A lysine near the end of a helix is the most distinctive residue of this site on the head-to-tail stopper from an unclassified Caudoviricetes phage. The starting 86-residue minibinder meets it with a salt bridge, hydrogen bonds and nonpolar contacts, and also covers the rest of that helix and the neighboring strands. All structures and binding effects here are computed predictions, not laboratory measurements.

Target sequence: MSEYTSAIDLAARLIIKKGREAIFQHFVPGTKPDPDKPWETTPRPPVEQTLKMVFLDYEQKDIDGSKIKSGDKQVLMFAKGVLNDPVANADKIKELPKHGGATWAIVKSEPLKPGDETVMYTLQVRR

Starting binder: SGAAEMYIKEMNEFVEENKKKIDEQPLSEEEKKELKTLMEALRKAVKKKGQEMKAAGESDEAMERVYKIRKKFAELLFRAVIQYPN

In silico complex, binder last:
């Protein structure tokens, strides 16, 4: 077993223990079902995954009001089982109703690759 | 020294400092063991990757990125455990 696999397993256990469920919403382009009307698109609902995520506060020294704004959160999302890479400025995180039901825009996504595989996504989210 | 040797040394120092900080946290013995196991796994991974990158002729800049990513990974997980204790 590679040392990366052992670290991935430990990271998964820590995220699962410390996280709470939230919905990752991946938005896809609409379809064009009528070839005689190419300007018309039918919207598709987002692909949703309920995953455990950890919401961290940004340190005050990093909040500059421009790139990182007051109220932004850093979300750790374990990459195992993620169907689609998060897309900044398109995809969203939605809290479960029991946690307030807030919707957060993903403003930045950084895959964390200590080797060849993404172990985790660090997301900057804003509402 | 070479870049790989420098970053291996920096990771060793980081790991030893964090093991001391782990012992100072109000964590269960199981949580302390999990974090120390993570620190040792990261130390080994950095050493192995550094040796592989040096043998492959990778640039100093590429080696720096790998070490920074792995150090950031450990810091983020440590913050998650501290912010949400059992």

That lysine is target K18. Each mutation below is made in the binder and judged against the working design, meaning the best sequence so far.

## R70Y

R70, on binder helix 3, lies against target Y4 and P114, hydrogen bonding to Y4 and the P114 backbone. The tyrosine mutant outperforms the start by a wide margin in silico and becomes the working design. Y70 touches the same residues without the hydrogen bonds, so this largely nonpolar patch probably prefers an uncharged neighbor.

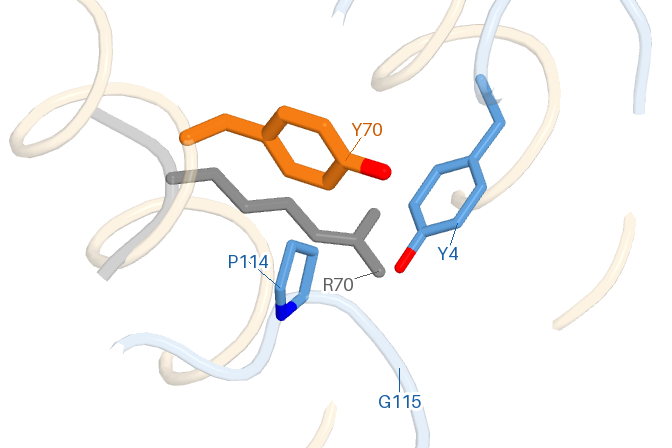
R70Y beside target Y4, P114 and G115, with the old side chain gray, the new one orange and target residues blue. The close-ups each come from a single predicted structure, whose polar contacts are dashed; the text counts only contacts that most of the models share.

## Q83M

Q83, at the end of helix 3, touches target L56 and D57 and hydrogen bonds to D57 and to the backbones of F55 and D57. Methionine is predicted to be very harmful, so Q83 stays. M83 retains only the L56 contact. The likely problem is that a thioether cannot replace an amide, which both donates and accepts hydrogen bonds along exposed backbone.

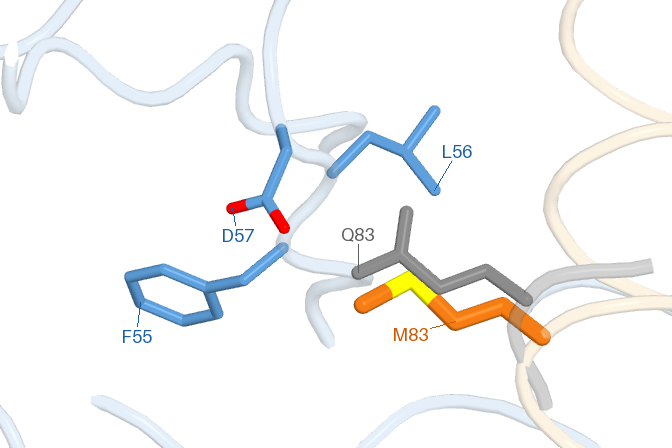
Q83M with target F55, L56 and D57.

## L38E

L38, on helix 2, just grazes A7, L10, A11 and L14 of the target helix. With glutamate here, the mutant badly underperforms in silico and is dropped. E38 touches L10 and forms a salt bridge with target R13, but that pairing probably cannot repay the cost of putting a charge against a hydrophobic face.

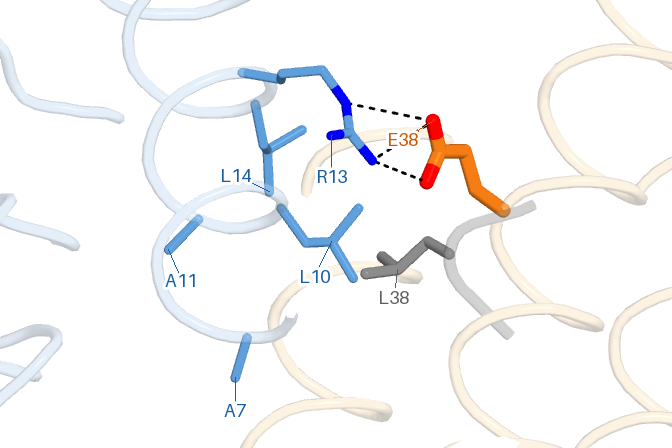
L38E with target A7, L10, A11, R13 and L14.

## Y70A

The working design's Y70 rests against target Y4 and P114. Cutting it back to alanine is predicted to be helpful, and A70 is carried forward. It has no lasting target contact, but binder T37, L38 and A41 now reach target L10, A7 and S6, respectively. With alanine ahead of tyrosine and tyrosine ahead of arginine, a small neutral residue may let the surrounding surfaces settle together.

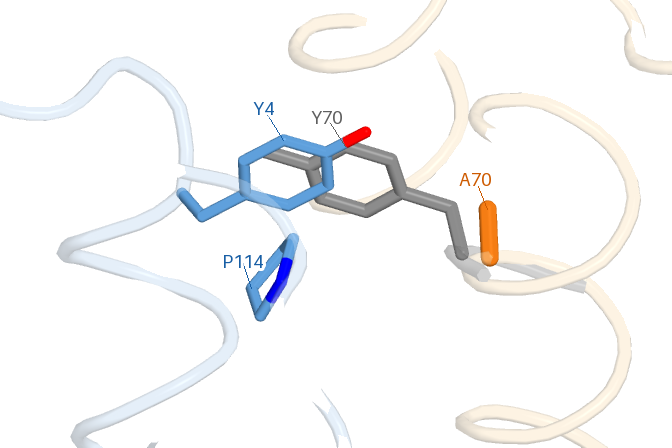
Y70A with target Y4 and P114.

## L77A

L77, on helix 3, contacts target A11 and L14. The alanine mutant strongly outperforms the working design in silico and replaces it. A77 touches target I15, while binder L38 takes over A11 and L14 and binder R65 hydrogen bonds to the target K113 backbone. The helix 2 contacts gained with Y70A disappear. This suggests that leucine is too bulky here and that removing it lets the binder reseat.

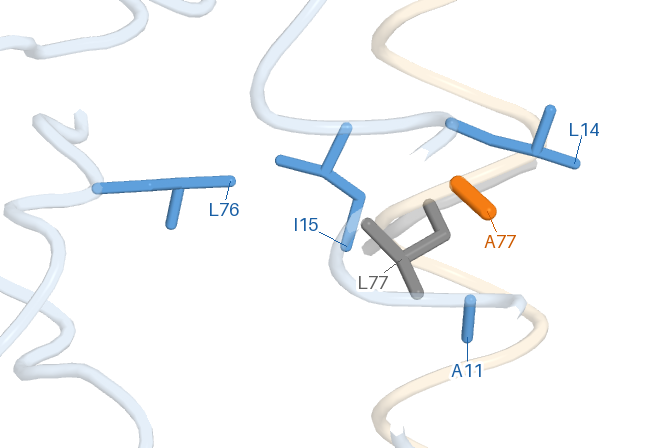
L77A with target A11, L14, I15 and L76.

## K48D

K48, on helix 2, leans against target E3. Reversing its charge is predicted to be harmless but brings no gain, so lysine stays. D48 sits close to the like charge of E3, while binder K44 forms a salt bridge with that glutamate, which may offset the repulsion.

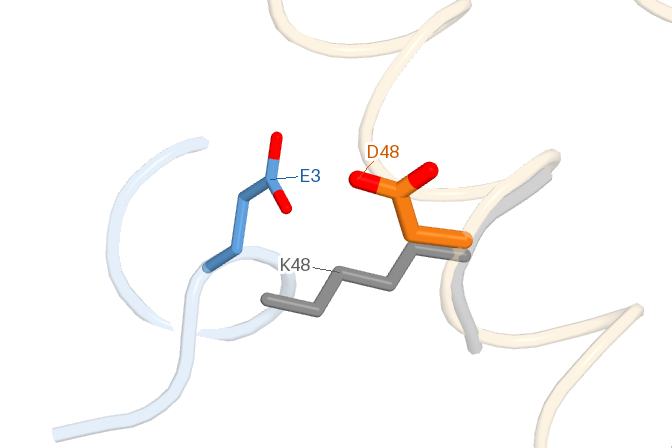
K48D next to target E3.

## Y84H

Y84, in the binder's terminal loop, touches target K18 and F55. Its backbone hydrogen bonds to K18, and it also bonds to the F55 backbone. Histidine performs about equally in silico and is not adopted. H84 preserves those hydrogen bonds and the K18 contact, which may be enough. Binder Q83 loses its bond to the target D57 side chain at no evident cost.

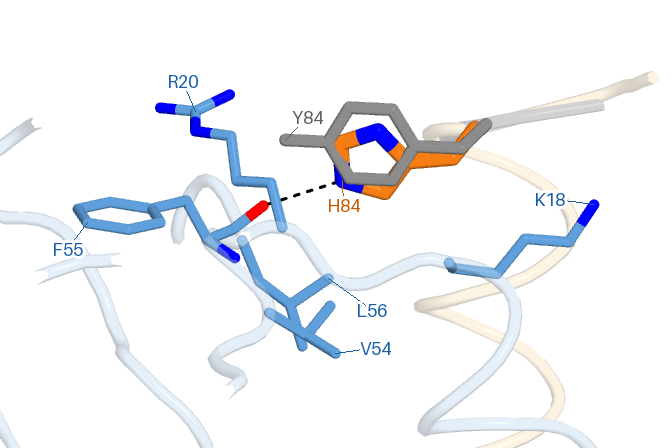
Y84H with target K18, R20, V54, F55 and L56.

## Y84F

This mutation removes the hydroxyl from Y84, whose ring lies by target K18 and F55. The prediction hardly moves, and tyrosine remains. F84 keeps its backbone bond to K18 and touches K18, V54 and F55. The hydrogen bond to the F55 backbone is gone, suggesting that it is dispensable.

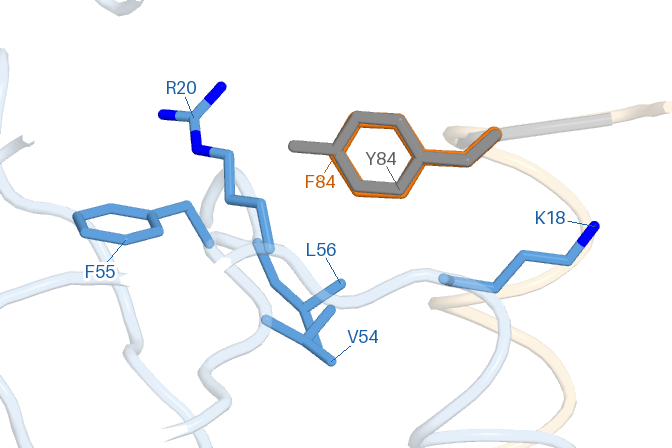
Y84F with target K18, R20, V54, F55 and L56.

## L76R

Binder L76, on helix 3, touches a target strand residue that also happens to be L76. Arginine is predicted to be harmless, without improving the working design. R76 keeps that contact and adds a salt bridge to target E110 and a hydrogen bond to T122. Elsewhere, binder E31 loses its salt bridge to target K18, so gains and losses may cancel.

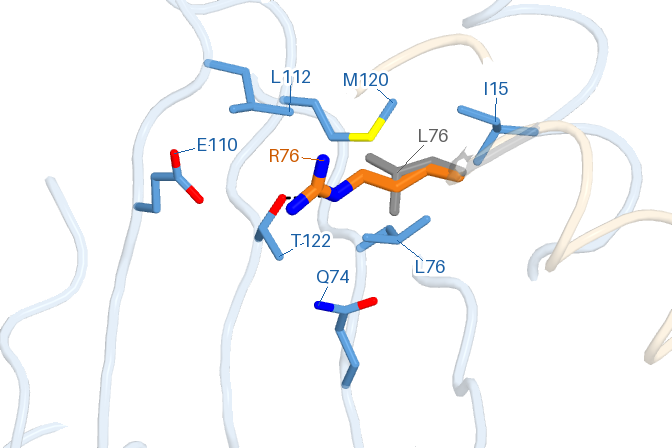
Binder L76R with target I15, Q74, L76, E110, L112, M120 and T122.

## Y84N

Here a small amide replaces the Y84 ring that contacts target K18 and F55. The mutant ties with the working design in silico and is set aside. N84 loses F55 but still touches K18 and bonds to it through the backbone, so an aromatic ring appears unnecessary.

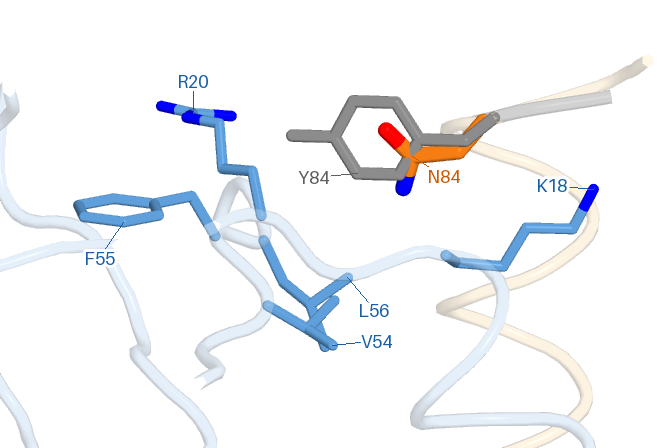
Y84N with target K18, R20, V54, F55 and L56.

## I69N

I69, on helix 3, sits against P114 in a target loop. Asparagine is predicted to be neither helpful nor harmful, and isoleucine is retained. N69 still touches P114, which suggests that this contact does not need a strongly hydrophobic side chain.

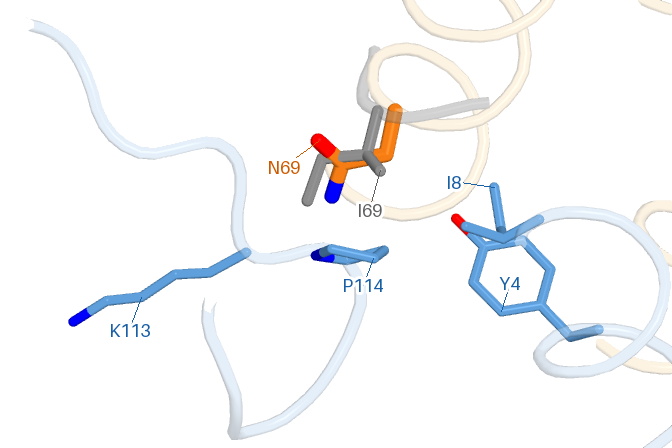
I69N with target Y4, I8, K113 and P114.

## K47E

K47, on helix 2, makes no persistent contact with the target. Switching to glutamate is predicted to be harmless, and the working design is unchanged. E47 has no steady partner either, so its charge probably lies too far from the interface to matter.

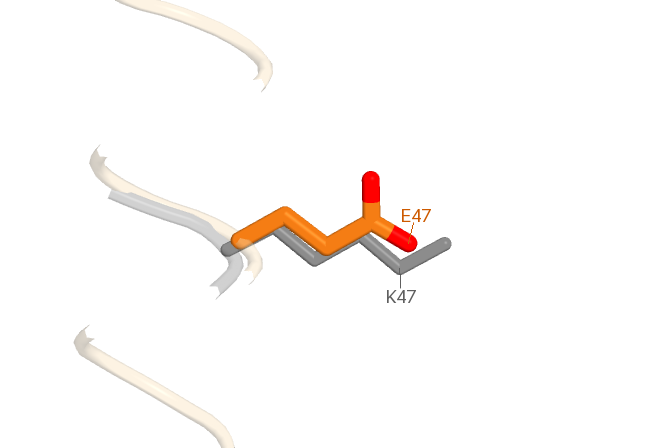
K47E, with no target residue near enough to be drawn.

## L76N

Asparagine replaces binder L76 where it meets target L76. In silico the mutant comes out level, so leucine stays. N76 holds the contact, and as with arginine, binder K72 gains a salt bridge to target E110 while binder E31 loses its bridge to K18. The position seems to accept quite different sizes and polarities.

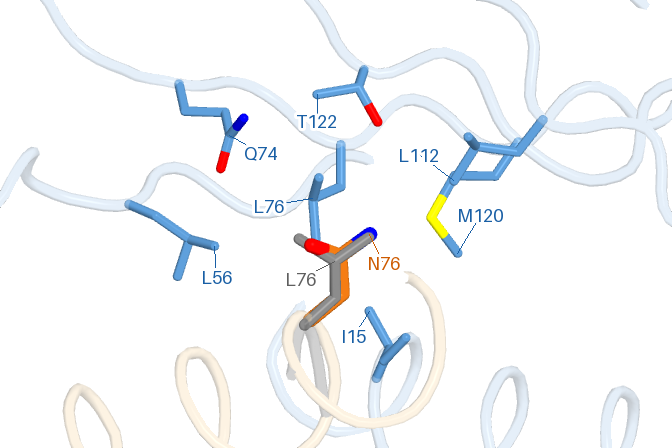
Binder L76N with target I15, L56, Q74, L76, L112, M120 and T122.

## Y84R

This mutant puts a positive charge where Y84 meets target K18 and F55. The mutation is predicted to be harmless, with no advantage to carry forward. R84 keeps the K18 contact and the hydrogen bonds to K18 and F55, despite approaching the like charge of target R20. Every residue tried here makes the backbone bond to K18, which may explain the tolerance.

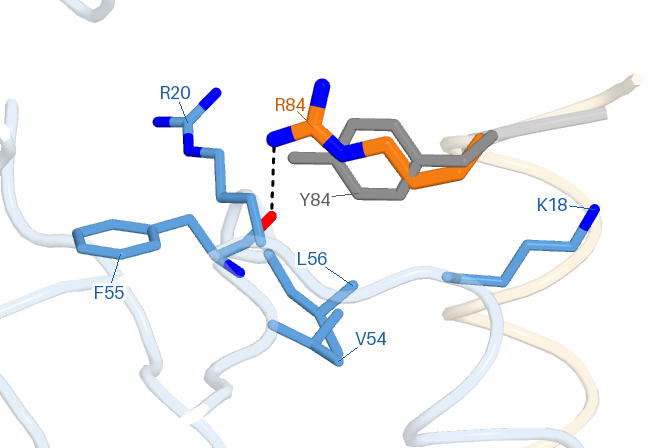
Y84R with target K18, R20, V54, F55 and L56.

## K48N

K48, the helix 2 neighbor of target E3, becomes a neutral amide. The mutant neither outperforms nor underperforms in silico and is not kept. N48 hydrogen bonds to E3. Since positive, negative and neutral residues fare alike, this position probably contributes little.

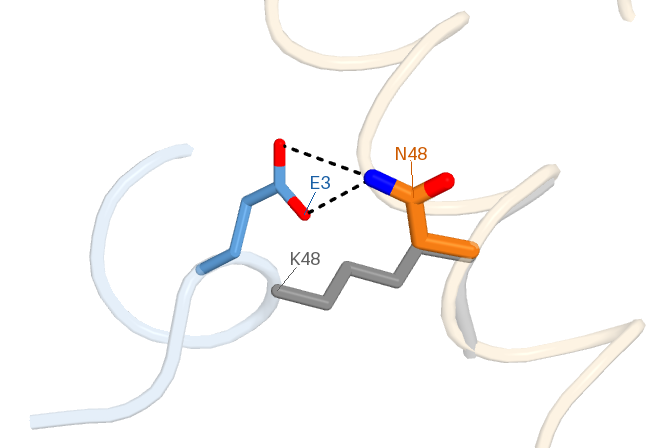
K48N next to target E3.

## R79F

R79, on helix 3, lies along target L56 and hydrogen bonds to Q74 and the D57 backbone. Phenylalanine is predicted to make little difference, and arginine stays. F79 gives up all those interactions and touches target E59 instead. The contacts do not explain why this costs so little.

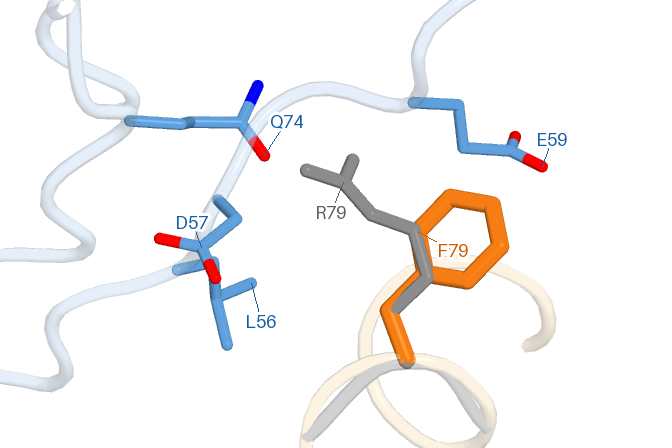
R79F with target L56, D57, E59 and Q74.

## V81A

V81, late in helix 3, rests on target K18. Shortening it to alanine is predicted to be harmless but no better, so valine remains. A81 only brushes K18, and the other binder residues around that lysine probably suffice.

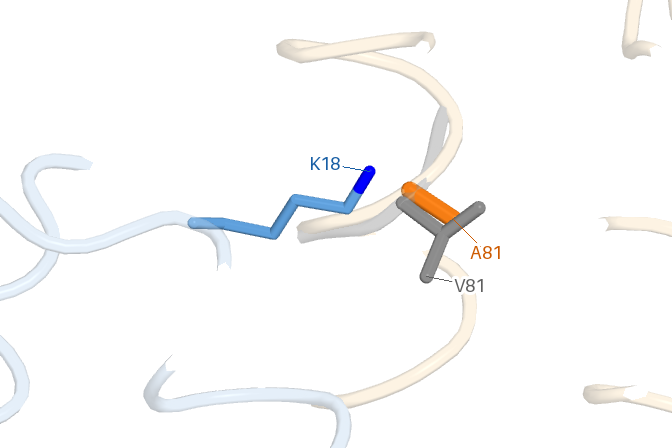
V81A next to target K18.

## L38M

In the working design, L38 sits against target L10, A11 and L14. The methionine mutant roughly matches it in silico and is not adopted. M38 covers the same residues, and binder L42 picks up target I8. Taken with L38E, this suggests that hydrophobic character matters more here than exact shape.

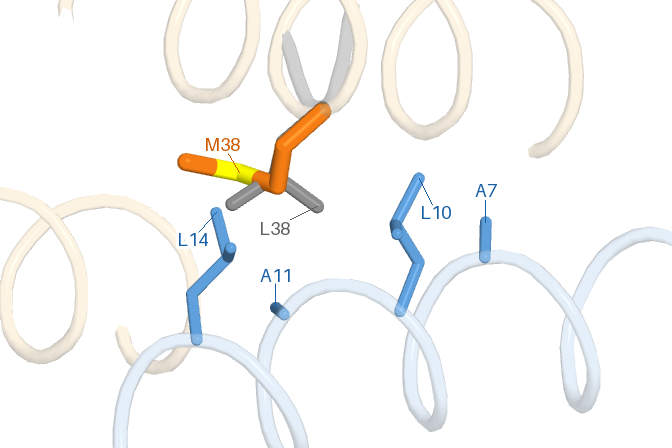
L38M with target A7, L10, A11 and L14.

## What this target wants

The best design of the series carries R70A+L77A relative to the start. It far outperforms that sequence in silico, and its interface is modelled with confidence.

Final binder: SGAAEMYIKEMNEFVEENKKKIDEQPLSEEEKKELKTLMEALRKAVKKKGQEMKAAGESDEAMERVYKIAKKFAELAFRAVIQYPN

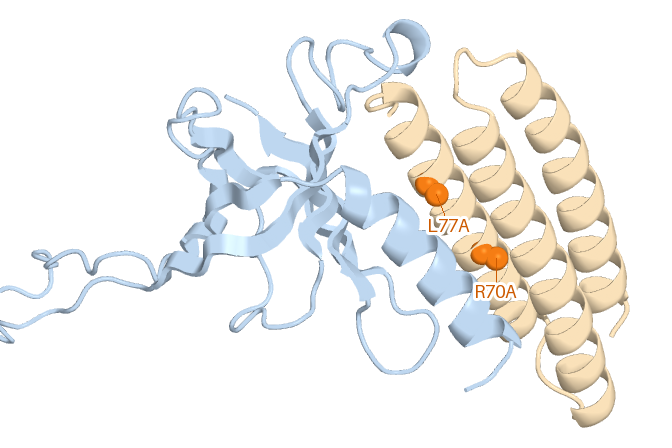
The whole final complex, with the target pale blue, the binder pale orange and the side chains that differ from the start as orange spheres.

The predictions favor a closely fitting nonpolar center. Binder position 38 suits leucine or methionine against target L10, A11 and L14, while positions 70 and 77 do best with alanine among the residues tried. Binder F73 spans target I8, A11, L112, P114, V119 and M120 and looks like the central anchor, although no mutant tests it.

At the polar edge, the predictions favor glutamine at binder position 83, bonded to the backbones of target F55 and D57. Target K18 is met by binder E31, N86 and the backbone of residue 84, whose side chain can vary widely. Binder positions 47, 48, 69, 76, 79 and 81 also tolerate the single mutations tried, without gaining from them.

For predicted binding, the things to avoid are a negative charge at 38, bulky side chains at 70 and 77, and loss of the amide at 83. An added salt bridge is no guarantee of improvement on this surface, where the models favor a close fit along the target helix and hydrogen bonds to the exposed backbone beside it.